# Mutating a minibinder against an E. coli phage tail fiber protein

The target is a phage tail fiber protein from Escherichia coli.

Target sequence: MVTVPIKNNLYNLPFTVLCEVHKNWHKTPNAAPRVFETSGNQTGAAIILGFGRATDHDGFPYCDIGGSSPRVNENASLEKMVIGMRVKANQLTCAISNGRISSETKTTWTYIKSSATICIGGKTNTGERHLFGHVRNVRVWHKALTDTQLSENCLRWLT

Starting binder: FSAVYGGPYPLKLDDDGTLLLAFRKLTEKEIKKAEKLGFVVEEKTAKDSYSGETFIYYEIYRKDQ

Modelled complex:
């Protein structure tokens, strides 16, 4: 797990993040592995990108802010993949390298800006939610990519 | 068991991105290419708390304020 300070404007809405992930597991090796998680401790302040652990979606890519948890209903069996998220004032979207996306629109949530710190490949120094893999390119846009742009970037990234 | 890979891999730069994190050393050629595209390249150090390894990484962003 690596903690990096990032420029504070990263978390201004809207934004999009894509990450290149390399792993060798198909079922999650521990509780809900993280590609990244912000160090925010307030409910709704943590920005989460990772893989699900529950029995019915073990290893499924997802992201989470404030309990909005869109996931792509597809097993993350690939060793090399892109995983990403797009964040708007009332919509959160998860995306993966095959171009699939999943969105949740929340009419009642208020975005709480996260801290300026990202934990890569885990949540804490104790190995909680450790990815057991590598994160390489992390790319950010300070805009909401369209559904088409998001899907195309995910497909193109690994080619 | 590092969460980042310090070996070679292609950077994913383009003209519409605002920030890229590269978790490896960059060559002088790579840095010059990013600068030609209008990016600032800042070298930084981080530590993988699981492995204990220290490594150099780069923040590559546009000078947009």
């Amino acid at each position: 797990m690596v903690t990096v300070p990032i420029k504070n404007n990263l978390y201004n809405l809207p934004f999009t993040v894509l990450c290149e992930v390399h792993k060798n597991w198909h079922k999650t090796p521990n509780a809900a592995p993280r590609v990244f998680e912000t160090s925010g401790n307030q409910t709704g302040a943590a920005i989460i990108l990772g893989f699900g652990r529950a029995t019915d979606h073990d290893g499924f890519p997802y992201c989470d802010i404030g309990g909005s948890s869109p996931r792509v209903n597809e097993n993350a069996s690939l060793e090399k993949m892109v995983i990403g998220m797009r964040v708007k004032a009332n919509q959160l979207t998860c995306a993966i390298s095959n171009g699939r996306i999943s969105s949740e629109t929340k009419t009642t949530w208020t975005y709480i800006k996260s801290s300026a710190t990202i934990c890569i490949g885990g949540k804490t120094n104790t190995g909680e939610r450790h990815l057991f893999g590598h994160v390489r390119n992390v790319r950010v846009w300070h805009k909401a990519l369209t559904d088409t742009q998001l899907s195309e970037n995910c497909l193109r990234w690994l080619t | 068991f590092s969460a980042v890979y310090g070996g070679p891999y292609p950077l994913k730069l383009d003209d519409d991105g605002t920030l890229l994190l590269a978790f490896r050393k960059l060559t002088e050629k790579e840095i010059k290419k990013a600068e030609k595209l209008g990016f600032v390249v800042e070298e930084k150090t981080a530590k993988d708390s699981y492995s204990g390894e220290t490594f150099i990484y780069y923040e590559i962003y546009r000078k947009d304020q």

All structures and binding outcomes here are computed predictions, and none comes from an assay.

## Round 1: G17I

Binder G17 sits in a loop just before the first strand, only grazing target R139, V140 and W141. After G17I, the predicted interface is more stable, so this becomes the working design.

I17 packs against target R139 and W141, probably covering surface that glycine leaves bare. Elsewhere, binder F23 gains a backbone hydrogen bond with target R136, while binder P10 and K12 let go of target N137.

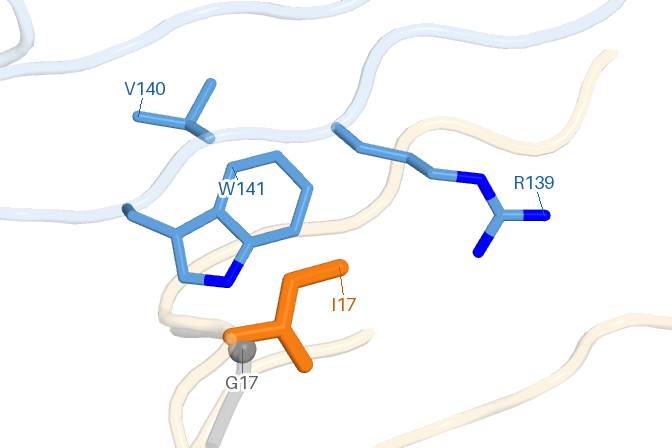
G17I, with the old residue in gray, the new side chain in orange and target R139, V140 and W141 in blue. The close-ups each come from a single predicted structure, whose polar contacts are dashed; the discussion ignores those that don't recur across predictions.

## Round 2: I17V and E59K

Binder I17 rests on target R139 and W141, and E59, on the binder's third strand, touches target K7. The variant is predicted to bring no gain and no loss, so the working design stays.

V17 keeps the contact with target W141, while K59 only brushes target P5. A smaller branched side chain seems adequate at 17, though the two mutations could offset each other.

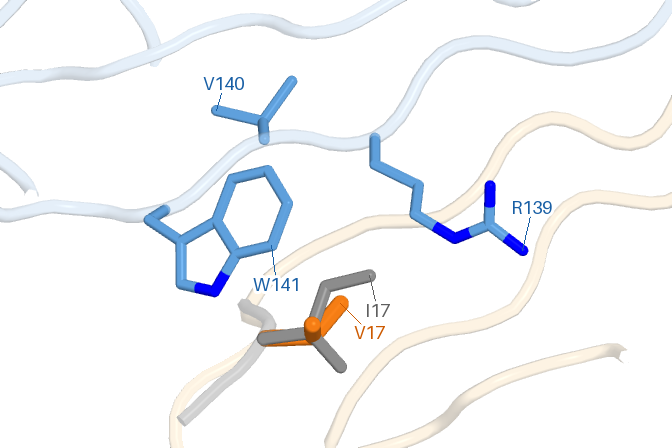
I17V beside target R139, V140 and W141.

## Round 3: P10Q and L21F

Binder loop residue P10 skims target R139 and T159. L21, on the first strand, pairs backbones with target V138 and packs against it. These mutations leave the modelled hold on the target looser, and neither is kept.

Q10 has no lasting contact. F21 keeps the pairing and reaches target V4 and I118, but binder F23 loses its backbone bond to target R136. The extra packing may not repay such losses, and this round alone cannot assign the blame.

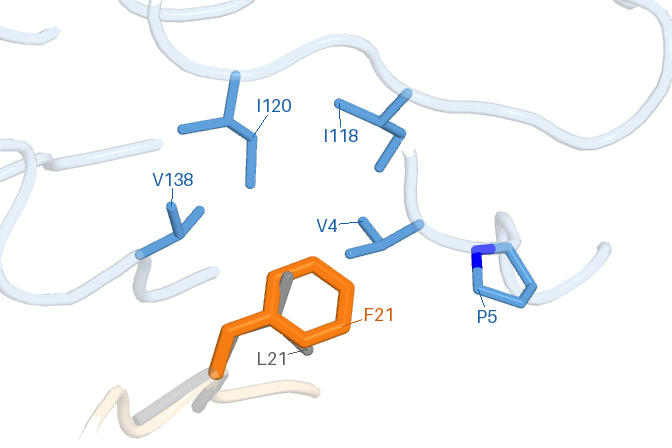
L21F among target V4, I118, I120 and V138.

## Round 4: F55M

F55, on the binder's third strand, lies against target V2. The F55M form is predicted to perform on a par with the working design, which keeps F55.

Methionine covers the same valine, suggesting that this spot needs a hydrophobic partner but not necessarily a ring.

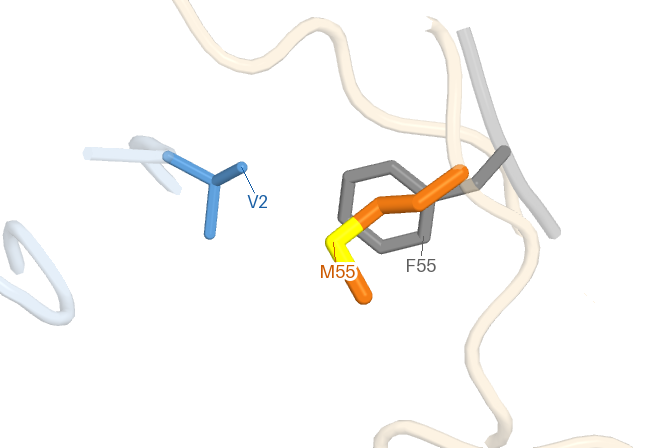
F55M next to target V2.

## Round 5: Y5K and L37K

Y5, in the binder's opening loop, packs against target H134 and R136, while L37, in its helix, has no stable target contact. My read of the prediction is a probable gain in affinity, and both mutations carry forward.

K5 retains only target H134, K37 stays off the interface, and binder A3 picks up target M1. These contacts don't explain the gain, and neither lysine can be credited alone.

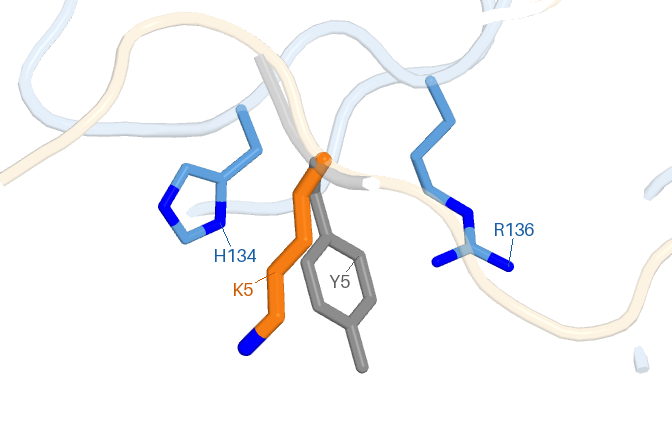
Y5K beside target H134 and R136.

## Round 6: A3F

Binder loop residue A3 touches target M1 and pairs backbones with target V135. In predicted binding, A3F underperforms the working design and is discarded.

F3 holds no steady contact, and its neighbours suffer too: binder F1 leaves target H130 and F132, and binder V4 leaves target V2. The ring probably cannot fit where the backbones run so close.

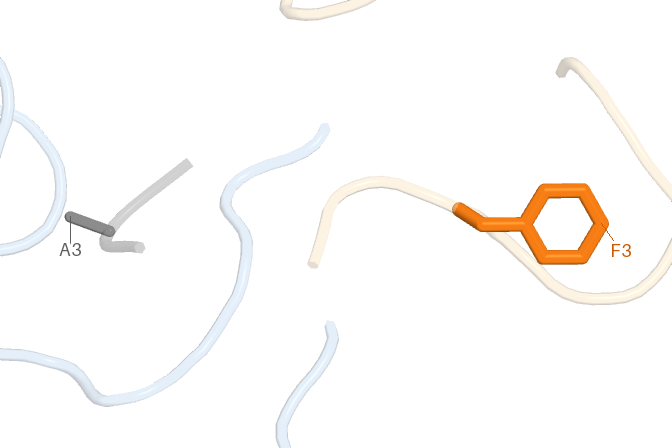
A3F, with the old binder laid onto the new pose and no target residue near enough to draw.

## Round 7: Y9F

Binder loop residue Y9 hydrogen-bonds to the backbone of target R136 and packs against R136 and W157. After Y9F, the modelled interface is plausibly as stable as before, and tyrosine stays.

F9 lies against target N137 and W157, while the backbone of binder G7 bonds to target R136. The hydroxyl looks dispensable, perhaps because the loop finds a substitute bond.

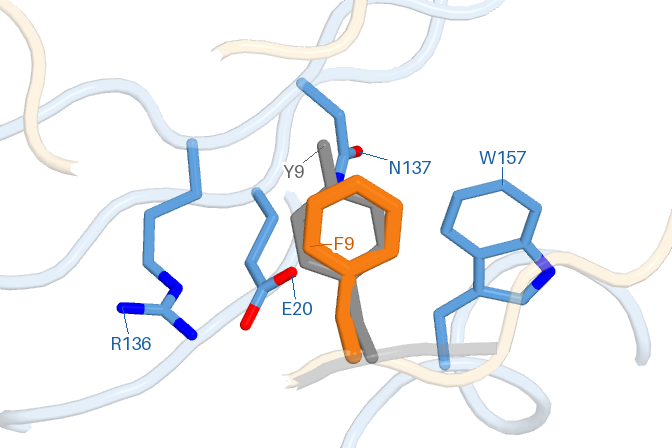
Y9F near target R136, N137 and W157.

## Round 8: P8D and Y9W

In the same loop, P8 just grazes target R136, and Y9 engages target R136 and W157. The computed verdict is neither gain nor loss, so the pair is not adopted.

D8 forms no salt bridge with the nearby arginine, and W9 packs against target R136 and N137. Position 9 appears to accept various aromatic rings.

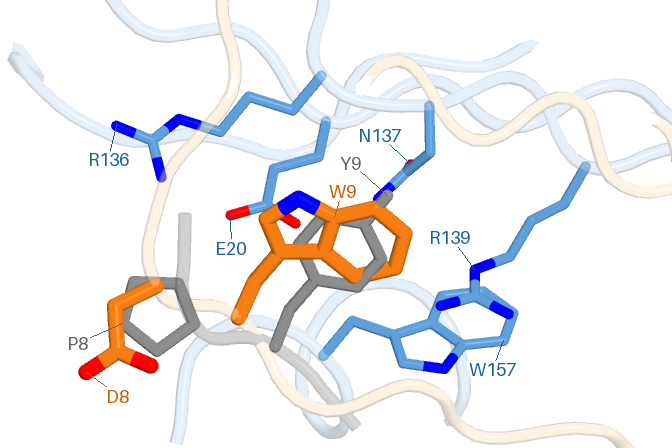
P8D and Y9W near target R136, N137, R139 and W157.

## Round 9: S2Y and G7Q

In the binder's opening loop, the S2 backbone bonds to target H134, and G7 lightly touches target R136. The mutations leave the predicted grip looser, and both are dropped.

Y2 adds contacts with target F132 and G133, while Q7 finds no steady partner. Binder A3, however, loses target M1 and its backbone pairing with V135. My inference is that the new contacts come at the cost of the loop's seating.

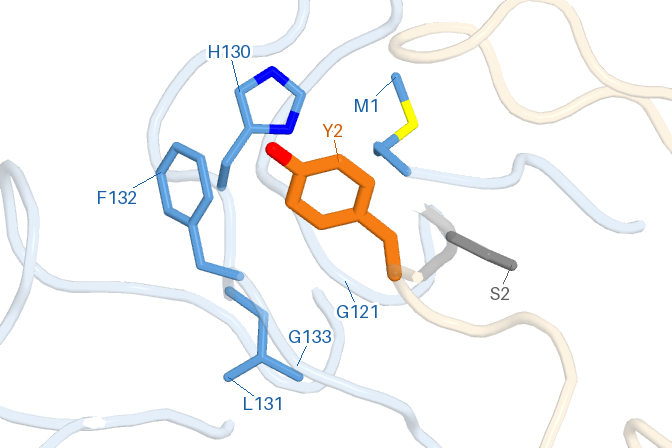
S2Y near target M1, H130, F132 and G133.

## Round 10: A46F and Y50S

A46, on the binder's second strand, hardly reaches target V2. Loop residue Y50 packs against target M1, G127 and H130 and bonds to the T124 backbone. This form is predicted to perform worse than the working design and is set aside.

F46 now packs against target V2, but S50 makes only glancing contacts, and binder S49 loses its backbone bond with target M1. Removing the tyrosine likely costs more than the new ring supplies.

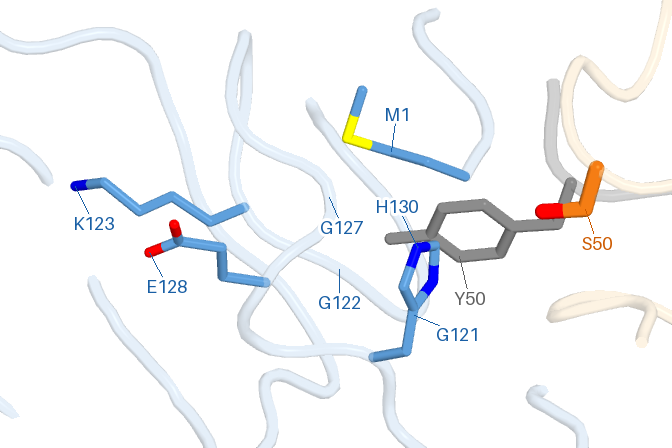
Y50S near target M1, G122, G127 and H130.

## Round 11: D16W and L21F

Binder loop residue D16 hydrogen-bonds to target W141 and forms a salt bridge with K143, while binder L21 pairs with target V138. I read the prediction as a large loss in affinity, so neither is kept.

W16 touches target K143 but makes neither polar interaction. F21 again reaches target V4 and I118, and binder F23 again loses its bond to target R136. Giving up the acid beside a lysine is a plausible contributor.

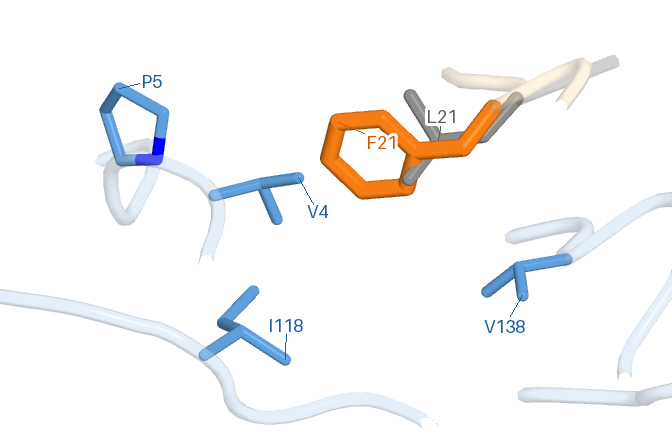
L21F among target V4, P5, I118 and V138.

## Round 12: S2P and D16E

Binder S2 bonds through its backbone to target H134, and D16 engages target W141 and K143. This variant's computed binding outperforms the working design, which takes on both mutations.

P2 packs against target H134. E16 keeps the K143 salt bridge but not the W141 hydrogen bond, and the backbones of binder P10 and L11 now bond to target R139. Proline may stiffen the loop, and glutamate's reach may let the chain settle, but their effects aren't separated.

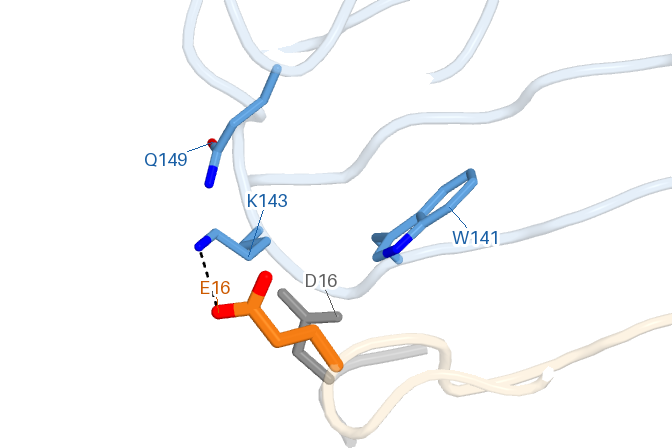
D16E beside target W141, K143 and Q149.

## Round 13: L21F

Binder L21, still paired with and packed against target V138, now changes alone. The predicted interface is about as stable as before, so leucine stays.

F21 keeps both interactions and adds target V4, to no evident benefit. This points to P10Q and D16W as the likelier culprits in rounds 3 and 11, although the surrounding sequence has since changed.

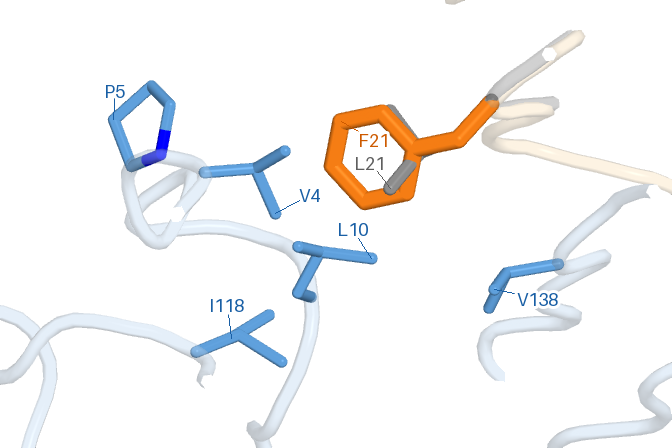
L21F near target V4, L10, I118 and V138.

## Round 14: F1Y and D48L

The binder's N-terminal F1 nestles against target H130, F132, G133 and H134. D48, on its second strand, bonds to the backbone of target M1 and touches V2. This variant is one to drop, with far worse predicted binding.

Y1 keeps only target H130 and F132, and L48 scarcely meets M1 or V2. Leucine's side chain cannot hydrogen-bond, which may release the target's N-terminus, though F1Y could also contribute.

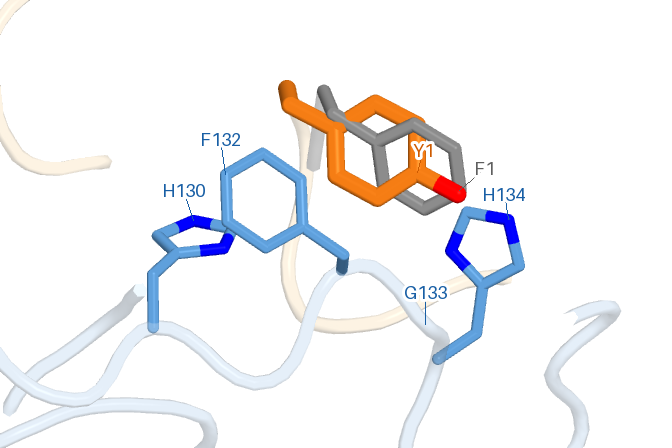
F1Y beside target H130, F132, G133 and H134.

## Round 15: L20G and D48F

L20, on the binder's first strand, leans on target R139, while D48 holds target M1 and V2. The mutations leave the modelled hold far looser and are rejected.

G20 loses the arginine contact, and F48 loses the bond to target M1. Glycine may also destabilize the strand. Both hydrophobic replacements for D48 accompany large losses, which suggests its polar bond matters, but neither is tested alone.

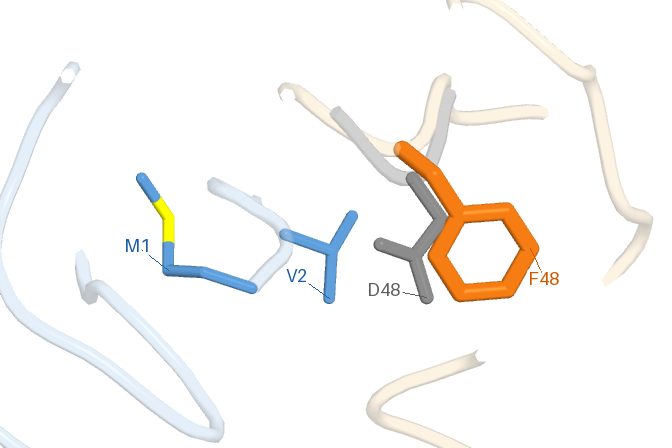
D48F next to target M1 and V2.

## Round 16: E59K

Binder E59 forms a salt bridge with target K7 in the current working design. The E59K form is expected to bind about equally well and is not adopted.

K59 merely brushes target P5, and binder E42 also loses its bridge to K7. Binder K44 no longer sits near that like charge, which may compensate, or these bridges may simply be worth little.

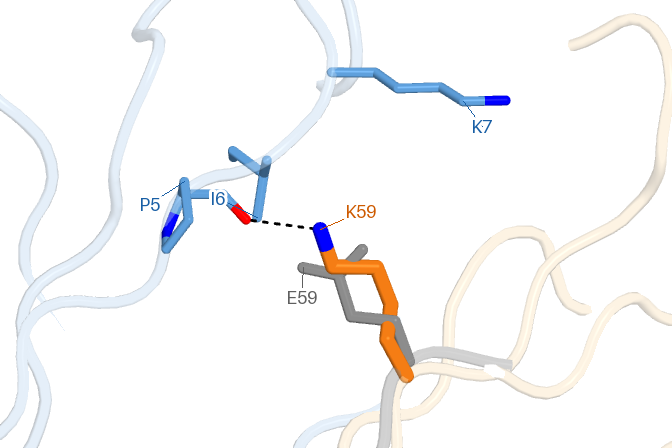
E59K near target P5, I6 and K7.

## Round 17: F1I and V4L

Binder F1 covers target H130 and F132 through H134, and binder V4, in the same loop, touches target V2. My reading of the computed result is a probable loss in affinity, so the working design stands.

I1 only skims that patch, and L4 has no persistent contact. The loop probably prefers a flat ring at 1, a compact side chain at 4, or both.

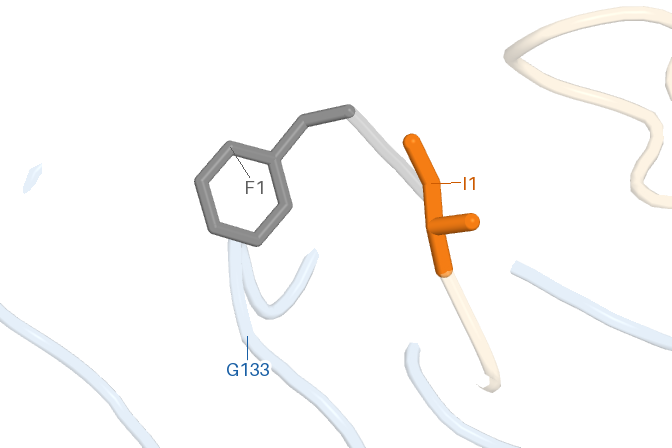
F1I near target G133, with the old binder laid onto the new pose.

## Round 18: K5Y and E16A

Binder K5 rests on target H134, and E16 forms the salt bridge with target K143. The variant's predicted binding falls short of the working design, and it is not kept.

Y5 only grazes target H22 and R136, A16 loses the bridge, and binder G6 loses its backbone bond to target R136. The result fits a preference for an acid at 16, though restoring tyrosine at 5 may share the blame.

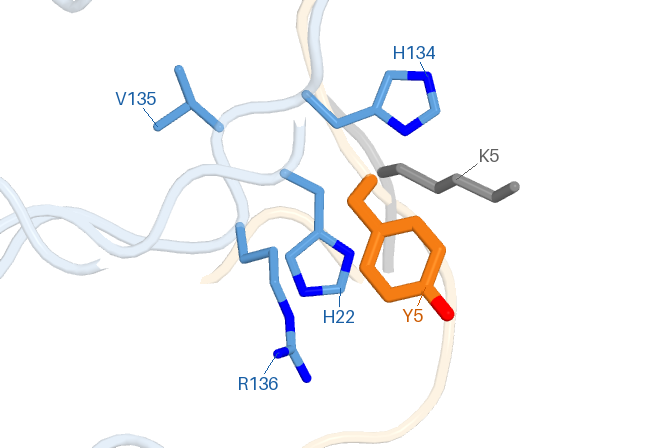
K5Y near target H22, H134 and R136.

## What this target wants from a binder

The best design carries S2P, Y5K, D16E, G17I and L37K. It is predicted to bind far better than the starting binder, with a confidently modelled interface.

Final binder: FPAVKGGPYPLKLDDEITLLLAFRKLTEKEIKKAEKKGFVVEEKTAKDSYSGETFIYYEIYRKDQ

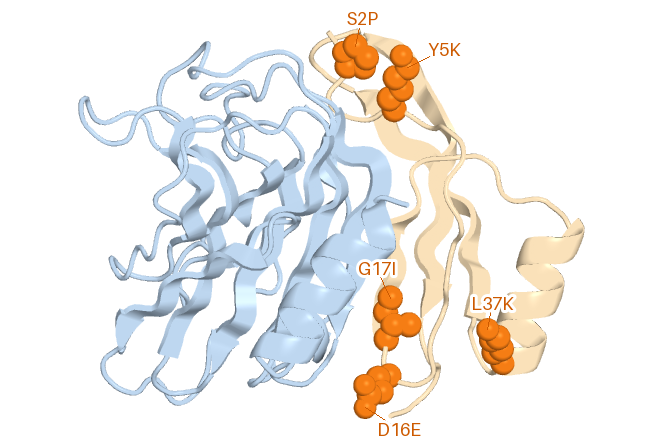
The final complex, with the target in pale blue, the binder in pale orange and the side chains that differ from the start as orange spheres.

The predictions favor backbone pairing along target V135 to V140, supplied by binder A3, T18, L19, L21 and F23. Beside it, they favor a branched hydrophobic residue at binder position 17 against target W141, and an acid at 16 facing target K143.

In the binder's opening loop, they favor phenylalanine at 1 and a small residue at 3. Proline at 2 and lysine at 5 both rest on target H134, though each arrived with another mutation. Around target M1, they favor a hydrogen-bonding aspartate at binder position 48 and tyrosine at 50.

Other aromatics at binder position 9, phenylalanine at 21, methionine at 55 and charge reversal at 59 are tolerated without predicted gain. Bulk at 3 is the clearest thing to avoid. Paired mutations also argue against hydrophobic residues at 48, removing the acid at 16, stripping the rings from 1 or 50, and glycine at 20. Throughout, added side-chain packing tends not to pay when backbone hydrogen bonds at the core of the interface are lost with it.